Designing a minibinder for restriction endonuclease subunit S

How do you grip a surface where lysines and arginines are mixed in with small hydroxyl groups, aromatic rings and isoleucines? A binder has to accommodate the charges, cover the greasy patches and replace the hydrogen bonds that water provides. That is the problem posed by this site on restriction endonuclease subunit S from Bacillales, whose sequence here may represent just one domain. Every structure and outcome we discuss is a computational prediction, with no assay behind it.

The target: MSTVKVGDLLSRVKDVVIIEDDVSYKRVTIKTKGQGVFLRDIEVGKNIGTKRQFLIKENQFLLSKIDARYGAFGIVPRELDGAIITGNFWTYDVDETEVDINWFTNFVTTERFINICEKTSSGTTNRKYLDEDQFLNFELELPEMEEQLKVVEKLRKIQSMFEEIERQKSIITALKKVILNESFNIG

Our starting binder, 65 residues long: MRFRFIAVPIGSSPDDDVYVIHDLFYDDDGELLPRGQELQRRYLETGDASYYDNNYRHIVREEEE

Co-folded model of the target and the binder:
């Protein structure tokens, strides 16, 4: 374990794009409670009012400054590479020399991480937003890479078990459907 | 009293699937746009205010600071 600042792991990215009227762009939305980043829609530039936006990339950490304290953040998935965000979303490169991306992806889903965002939000009742300087200066204990990878492997095994259960559920559901179709479809 | 705009997929519970879509209600500086101001005003007057798009019902939720 070593003490690091959030800003030792995250570097703010502002990759400006000027929206072109006849180009289509992926837009994003974020689920709260640390549940991640999702496709909002695909929109043609002429229907996008704010023309100066920012490009995001797979494996960046994305947050809503407005709702970070409610867990509105996550890692950008591959399918949202090259999507656009407005200025109320911030995106960061993750320093993968210090933190494993899979470890970090799981870390930001925790209540502990949401609590960091709560503690580093400031402002008045109607405008209590994430304070970037407080957020990036927040200190946390980071395990060594070897320990991070052990945790990731444990979580991967649990995910494999979940996926096998879902596969078996699908097989059983399909079998029931076949039996119903054969038993009640006489013609 | 803090007001939040949440997006709920049509057909889902607001307790289960809550998304944020800011550019409908906020400018890039985090200040309310007229649509956001109007939805908050309607909520304060009636206790219920929704804005619909194709995929989401957008609602106002009160939050304690």
């Amino acid at each position: 374990m070593s003490t690091v600042k959030v800003g030792d792991l995250l570097s703010r990215v502002k990759d400006v794009v000027i929206i072109e009227d006849d180009v289509s762009y992926k837009r994003v939305t974020i689920k709260t409670k640390g549940q991640g980043v999702f496709l909002r829609d695909i929109e043609v530039g002429k229907n996008i009012g704010t023309k100066r936006q920012f490009l995001i990339k797979e494996n960046q950490f994305l947050l809503s400054k407005i709702d970070a304290r409610y867990g509105a953040f996550g890692i950008v998935p591959r399918e949202l590479d090259g999507a656009i965000i407005t200025g109320n979303f911030w995106t960061y490169d993750v320093d993968e020399t210090e933190v494993d991306i899979n470890w970090f992806t799981n870390f930001v889903t925790t209540e502990r991480f949401i609590n960091i965002c709560e503690k580093t939000s400031s402002g008045t009742t109607n405008r209590k937003y994430l304070d970037e300087d407080q957020f990036l200066n927040f200190e946390l204990e980071l395990p060594e890479m070897e320990e991070q990878l052990k945790v990731v492997e444990k979580l991967r095994k649990i995910q494999s078990m979940f996926e096998e259960i879902e596969r078996q559920k699908s097989i059983i559901t399909a079998l029931k459907k076949v039996i119903l179709n054969e038993s009640f479809n006489i013609g | 009293m803090r007001f939040r705009f949440i997006a709920v997929p049509i057909g889902s519970s607001p307790d289960d699937d809550v998304y944020v879509i800011h550019d409908l209600f906020y400018d890039d500086d985090g200040e309310l746009l007229p649509r956001g101001q109007e939805l908050q005003r309607r909520y304060l007057e009636t206790g219920d205010a929704s804005y619909y798009d194709n995929n989401y019902r957008h609602i106002v939720r009160e939050e304690e600071e």

The binder lays a long loop, roughly D17 to E31, across the site, while its first strand approaches target R69 and Y70. Each mutant is made from the best design so far, the incumbent, and judged against it.

1. We begin with H22→P. This loop histidine hydrogen-bonds to target S64 and rests against I66, N88 and F89. The H22→P mutant is predicted to bind better, and becomes the incumbent. Proline keeps only the packing against target N88 and F89, while binder V18 gains a backbone hydrogen bond to target T32, among other shifts. Proline restricts the backbone, so a loop better held in shape may outweigh the lost hydrogen bond.

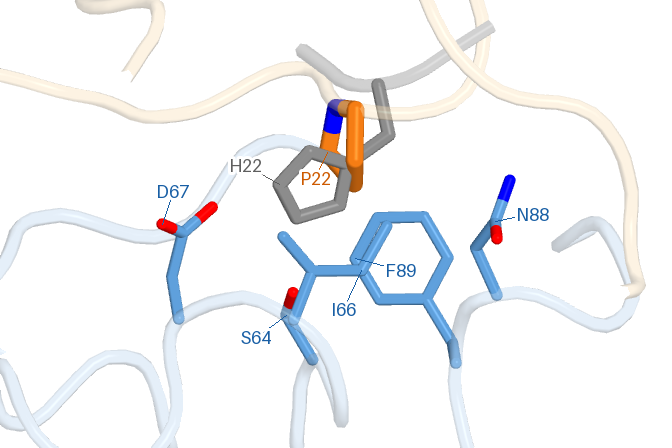
H22→P beside target S64, I66, N88 and F89, with the old side chain gray, the new one orange and target residues blue. These views use one predicted model apiece and draw its polar contacts as dashes; the text counts only contacts that most of the models share.

2. Next come V20→Q, L24→D, E31→M and E65→D. V20 pairs its backbone with target I30 and touches D67, L24 leans on target R40, and E31 and E65 form salt bridges with target R127 and R69, respectively. Should the binder carry these mutations, its predicted affinity falls sharply. No reliable pose emerges. Making nonpolar contacts polar and removing a charge partner could both hurt, but we cannot separate them.

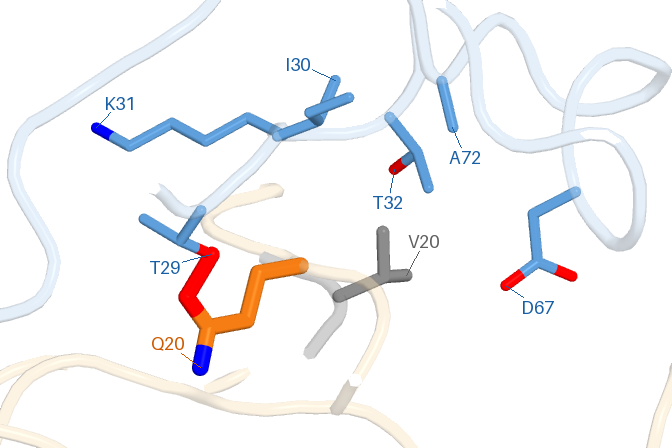
V20→Q with target T29, I30, K31, T32 and D67.

3. Now take R2→S, D17→E, Y26→R and E65→M. R2, in the first strand, hydrogen-bonds to target Y70 despite lying near the positive R69. D17 engages target K31 and Q35, Y26 packs against target I66, and E65 pairs with target R69. The predicted change in binding is a decrease. Serine touches target T125 and N126 but loses Y70, glutamate merely rests on K31, arginine still meets I66, and methionine makes no lasting contact. The lost polar interactions may add up, even though binder E63 takes over the bridge to target R69.

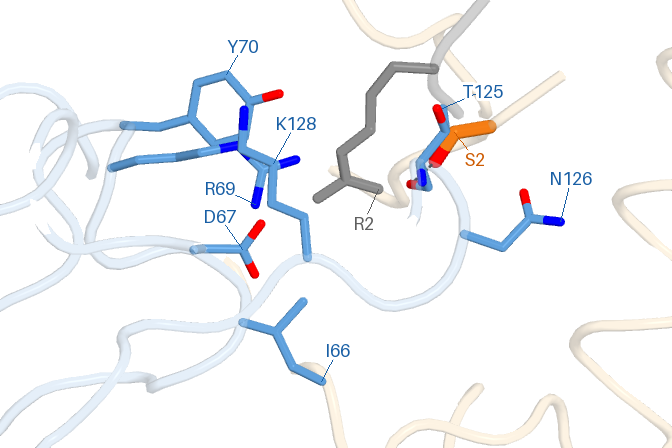
R2→S near target R69, Y70, T125 and N126.

4. Consider Y19→I, V20→W, I21→E and E31→W. Y19 covers target T29, I30, K31 and F38, V20 runs along that same strand, I21 touches target T29 and R40, and E31 pairs with target R127. For this set, computed binding worsens greatly, and the model cannot place the binder with confidence. Reshaping consecutive side chains may spoil the fit along the strand, though the lost salt bridge is also a suspect.

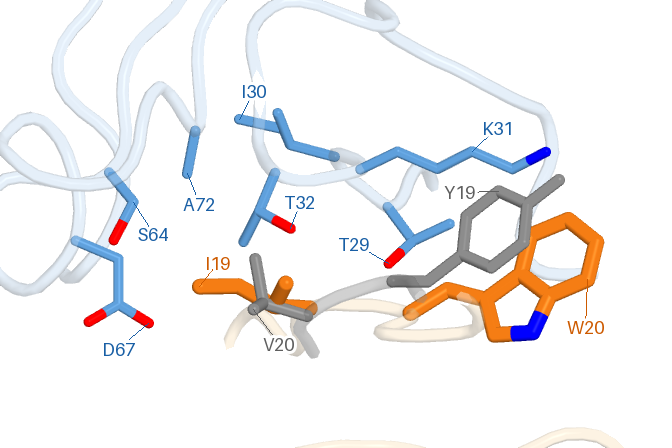
V20→W and Y19→I with target T29, I30, K31, T32 and D67.

5. Y56→V alters the binder's third strand, where tyrosine only grazes target T29, L39 and R40. This mutant is predicted to bind far worse. Valine makes no persistent contact, and hydrogen bonds from binder V18 to target T32 and from binder N55 to target R40 disappear. So light a contact hardly explains so large an effect; perhaps the ring supports the binder's own structure.

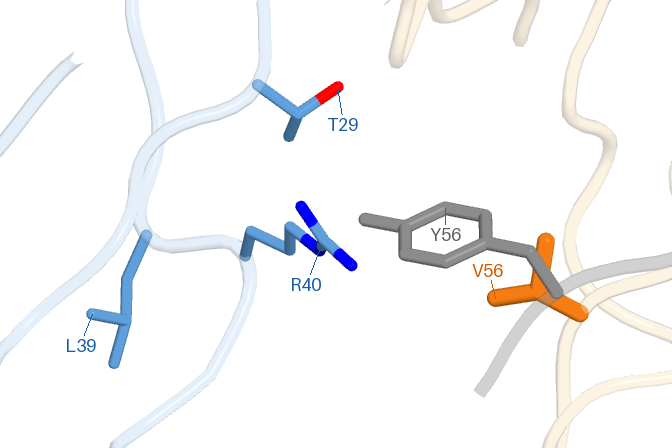
Y56→V beside target T29, L39 and R40.

6. With D17→L, we replace the loop aspartate that forms a salt bridge with target K31 and a hydrogen bond with Q35. Given leucine here, the binder's expected affinity falls. The new side chain finds no stable partner, and binder Y19 loses its packing against target I30. Probably a greasy group suits this polar spot poorly and offers nothing for the interactions it removes.

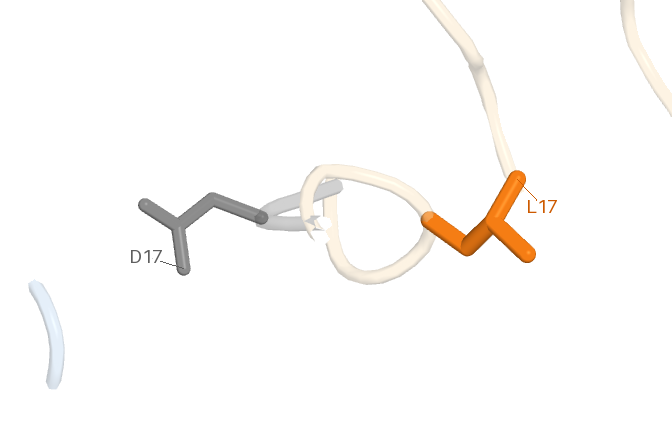
D17→L in superposed binders, with no target residue near enough to draw.

7. We turn to F3→R, P22→A and E31→K. F3, in the first strand, brushes target N126, P22 sits against target N88 and F89, and E31 pairs with target R127. The computed effect on binding is a steep decrease, with no trustworthy pose. Lysine would face a like charge and alanine could loosen the loop, but neither explanation is tested alone.

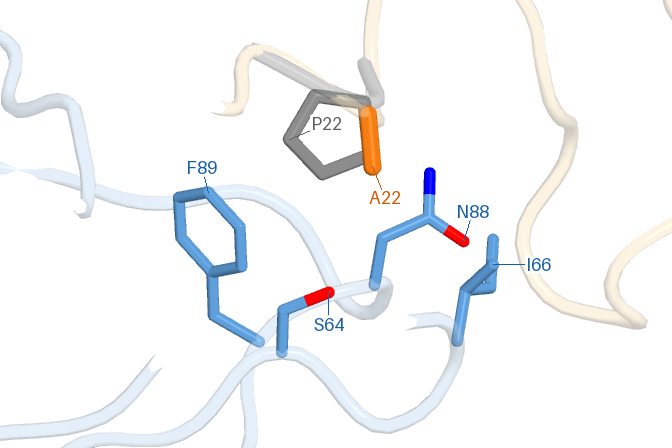
P22→A with target S64, I66, N88 and F89.

8. Here we have P22→H, D28→E and A49→S. P22 packs against target N88 and F89, D28 hydrogen-bonds with target K65 and the backbone of G87, and A49, in the second strand, has no regular contact. With these together, modelled binding worsens. Histidine recovers its bond to target S64, glutamate only skims K65 and G87, and serine stays out of contact. This agrees with the earlier preference for proline, although the longer acid at 28 may also fit less well.

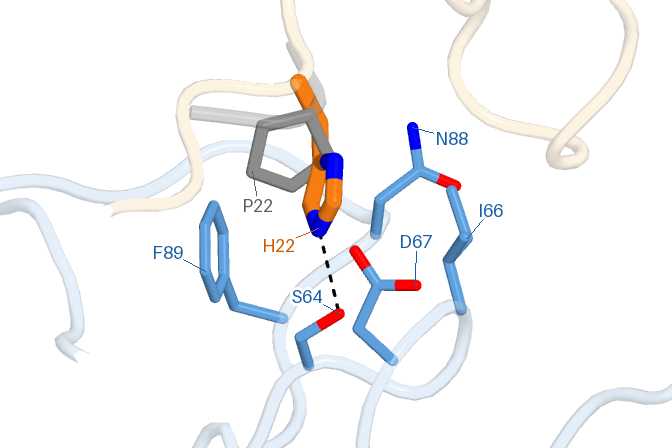
P22→H among target S64, I66, N88 and F89.

9. The next mutant combines R4→I, L24→V and E31→W. R4 lies against target Y70, L24 against target R40, and E31 bridges to target R127. It is predicted to bind much worse, and no dependable complex appears. Tryptophan cannot supply the negative charge, and the shorter side chains may not reach their partners; the blame could lie with any of them.

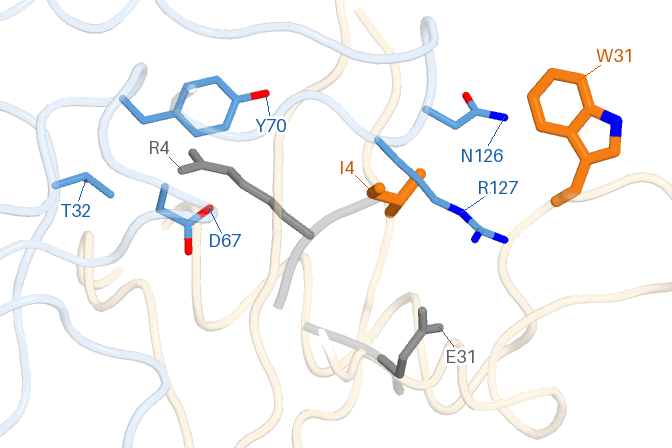
R4→I and E31→W with target D67, Y70, N126 and R127.

10. Now for I21→V, N54→R and Y56→F. I21 packs against target T29 and R40, N54 has no consistent contact, and Y56 lightly touches target T29, L39 and R40. If the binder carries this trio, its predicted affinity rises, so we have a new incumbent. Valine keeps the contact with target R40, arginine finds no partner, and phenylalanine grazes T29 and R40. The contacts do not explain the gain. Set beside Y56→V, though, the result suggests that position 56 needs its ring more than its hydroxyl.

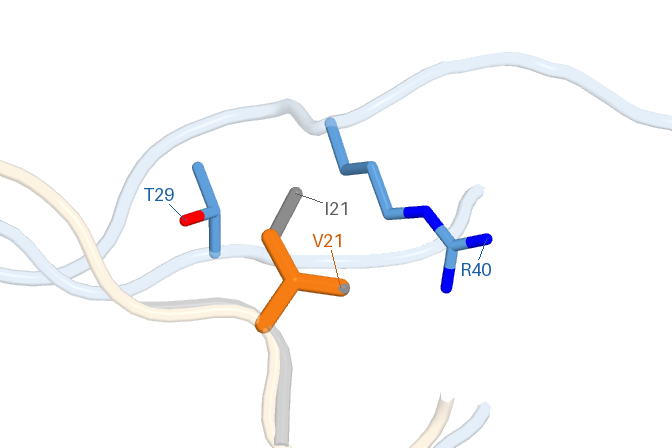
I21→V next to target T29 and R40.

11. D29→Y changes a loop aspartate at the fringes of target K65 and Y129. The forecast for binding is a large decrease, and the binder has no convincing placement. The aspartate's faint contacts don't account for this. It may shape the turn in its acidic stretch of loop, or a bulky ring may simply not fit.

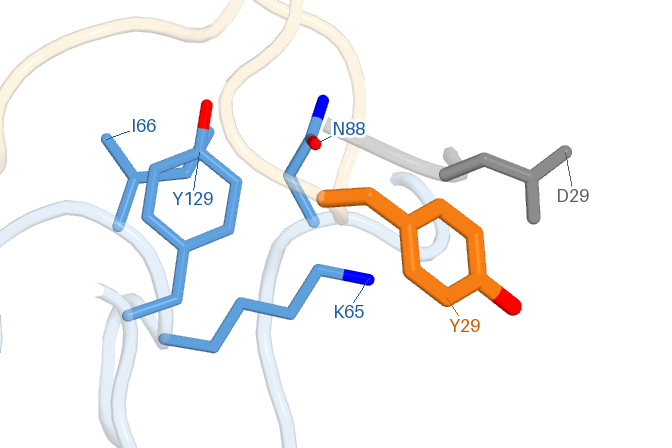
D29→Y in superposition, with target K65, I66, N88 and Y129.

12. Take D16→E, D17→G, Q40→L and Y52→E. Only D17 has steady target contacts, with K31 and Q35; D16 is its loop neighbour, Q40 is in the helix and Y52 is in the second strand. For this combination, predicted binding improves, and it becomes the incumbent. E16 makes a backbone hydrogen bond to target K31, which G17 hardly touches, while L40 and E52 remain uninvolved. Binder R2 regains its bond to target Y70, F3 adds a backbone bond to N126, and F56 settles against T29. Glycine may allow an adjustment that leucine does not. No mutation can take sole credit, but the salt bridge at 17 is dispensable here.

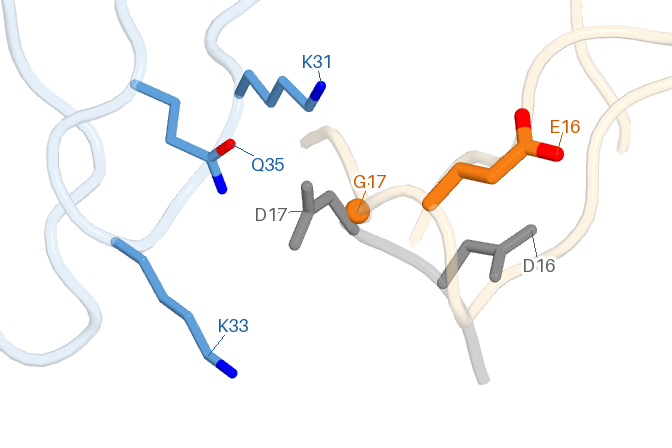
D17→G and D16→E near target K31, K33 and Q35.

13. We try E65→M by itself, at a binder terminus that now has no lasting target contact. This mutant is predicted to bind about as well, and the incumbent stays. Methionine also finds no partner, and a few contacts shift elsewhere. The tip of the chain probably contributes little in this design.

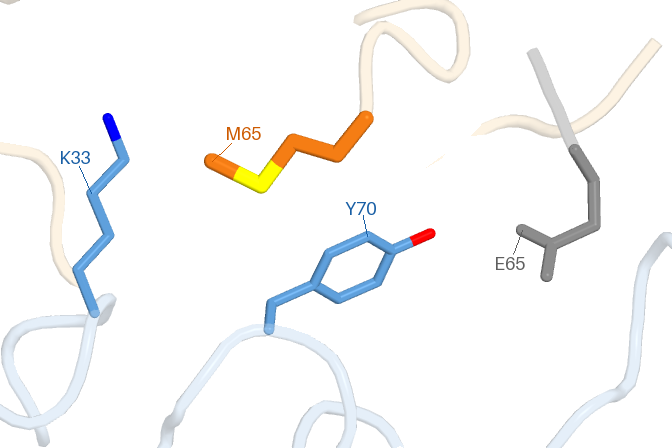
E65→M in superposed binders, with target K33 and Y70.

14. Y19→D replaces the ring spread over target T29, I30, K31 and F38. With aspartate there, expected affinity drops steeply, and no credible pose is found. Although target K31 offers a positive charge, a small acid presumably cannot replace the broad packing surface.

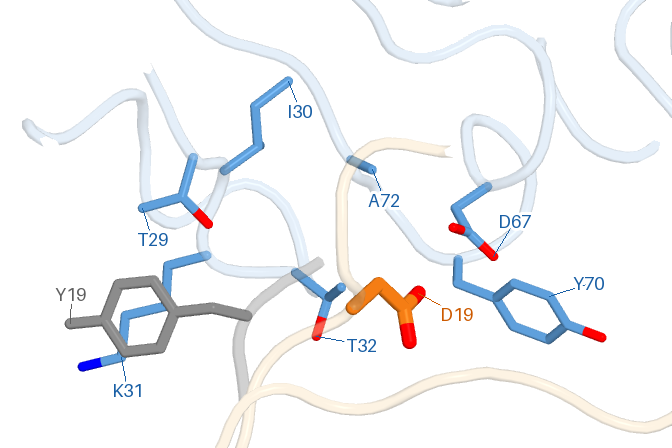
Y19→D in superposition, with target T29, I30, K31, T32 and D67.

15. Consider P22→E, L24→S, E31→R and N55→D. P22 meets target N88 and F89, L24 rests on target R40, N55 hydrogen-bonds to that arginine's backbone, and E31 pairs with target R127. The predicted change in binding is a large decrease. Glutamate bonds to target S64 but lies near D67, arginine faces R127, aspartate approaches D41, and serine scarcely reaches R40. Repulsion between like charges is a plausible cause, though we cannot apportion it.

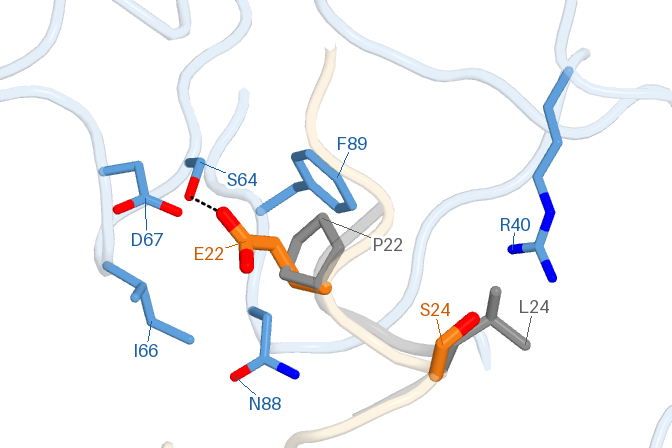
P22→E and L24→S with target R40, S64, D67, N88 and F89.

16. Y19→R again replaces the tyrosine lying across target T29, I30, K31 and F38. For this mutation, computed binding worsens severely, leaving no well-defined pose. Since both an acid and a base fare badly, the likely common cause is losing an uncharged aromatic surface.

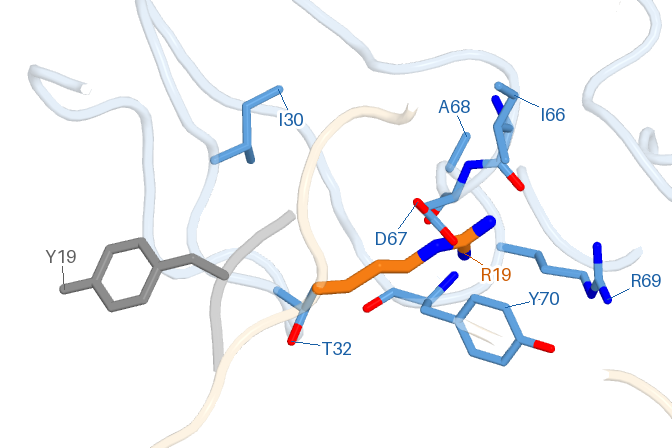
Y19→R in superposition, with target I30, T32, D67, R69 and Y70.

The best design overall is mutant 12, which carries D16→E, D17→G, I21→V, H22→P, Q40→L, Y52→E, N54→R and Y56→F. Its interface is modelled with confidence, and it is predicted to bind far better than the starting binder.

Its sequence: MRFRFIAVPIGSSPDEGVYVVPDLFYDDDGELLPRGQELLRRYLETGDASYEDRNFRHIVREEEE

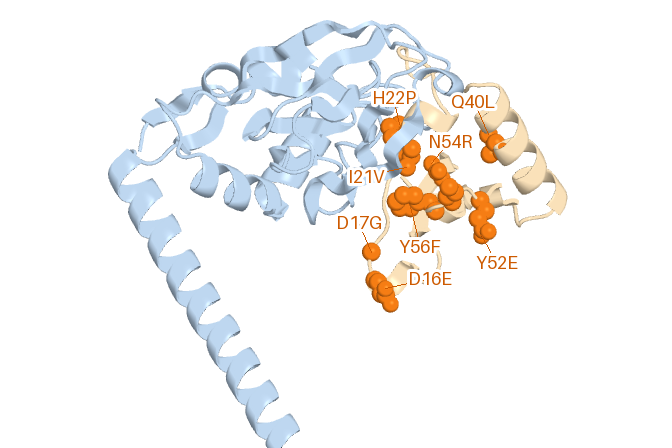
The whole final complex, target pale blue and binder pale orange, with side chains that differ from the start as orange spheres.

So what does this target want? The predictions favor a loop whose backbone, at binder V18 and V20, pairs with target T32 and I30, with tyrosine at 19 covering the neighbouring strand surface. They favor proline at 22 against target N88 and F89, an aromatic ring at 56 near target T29 and R40, and aspartate over tyrosine at 29.

The best model also keeps nonpolar side chains at binder 20, 21 and 24, and Y26 against target I66. Binder D23 and E31 pair with target R40 and R127, D28 bonds to target G87, and R2 and R4 engage target Y70 and D67. These features rest on less direct evidence: every mutant that replaces E31 is predicted to bind far worse, but each carries other mutations too.

Finally, the predictions argue against a charge at binder 19, valine at 56, leucine at 17, and like charges facing target D41, D67 or R127. They also counsel care with residues that seem scarcely to touch the target, since these may hold the binding loop in shape.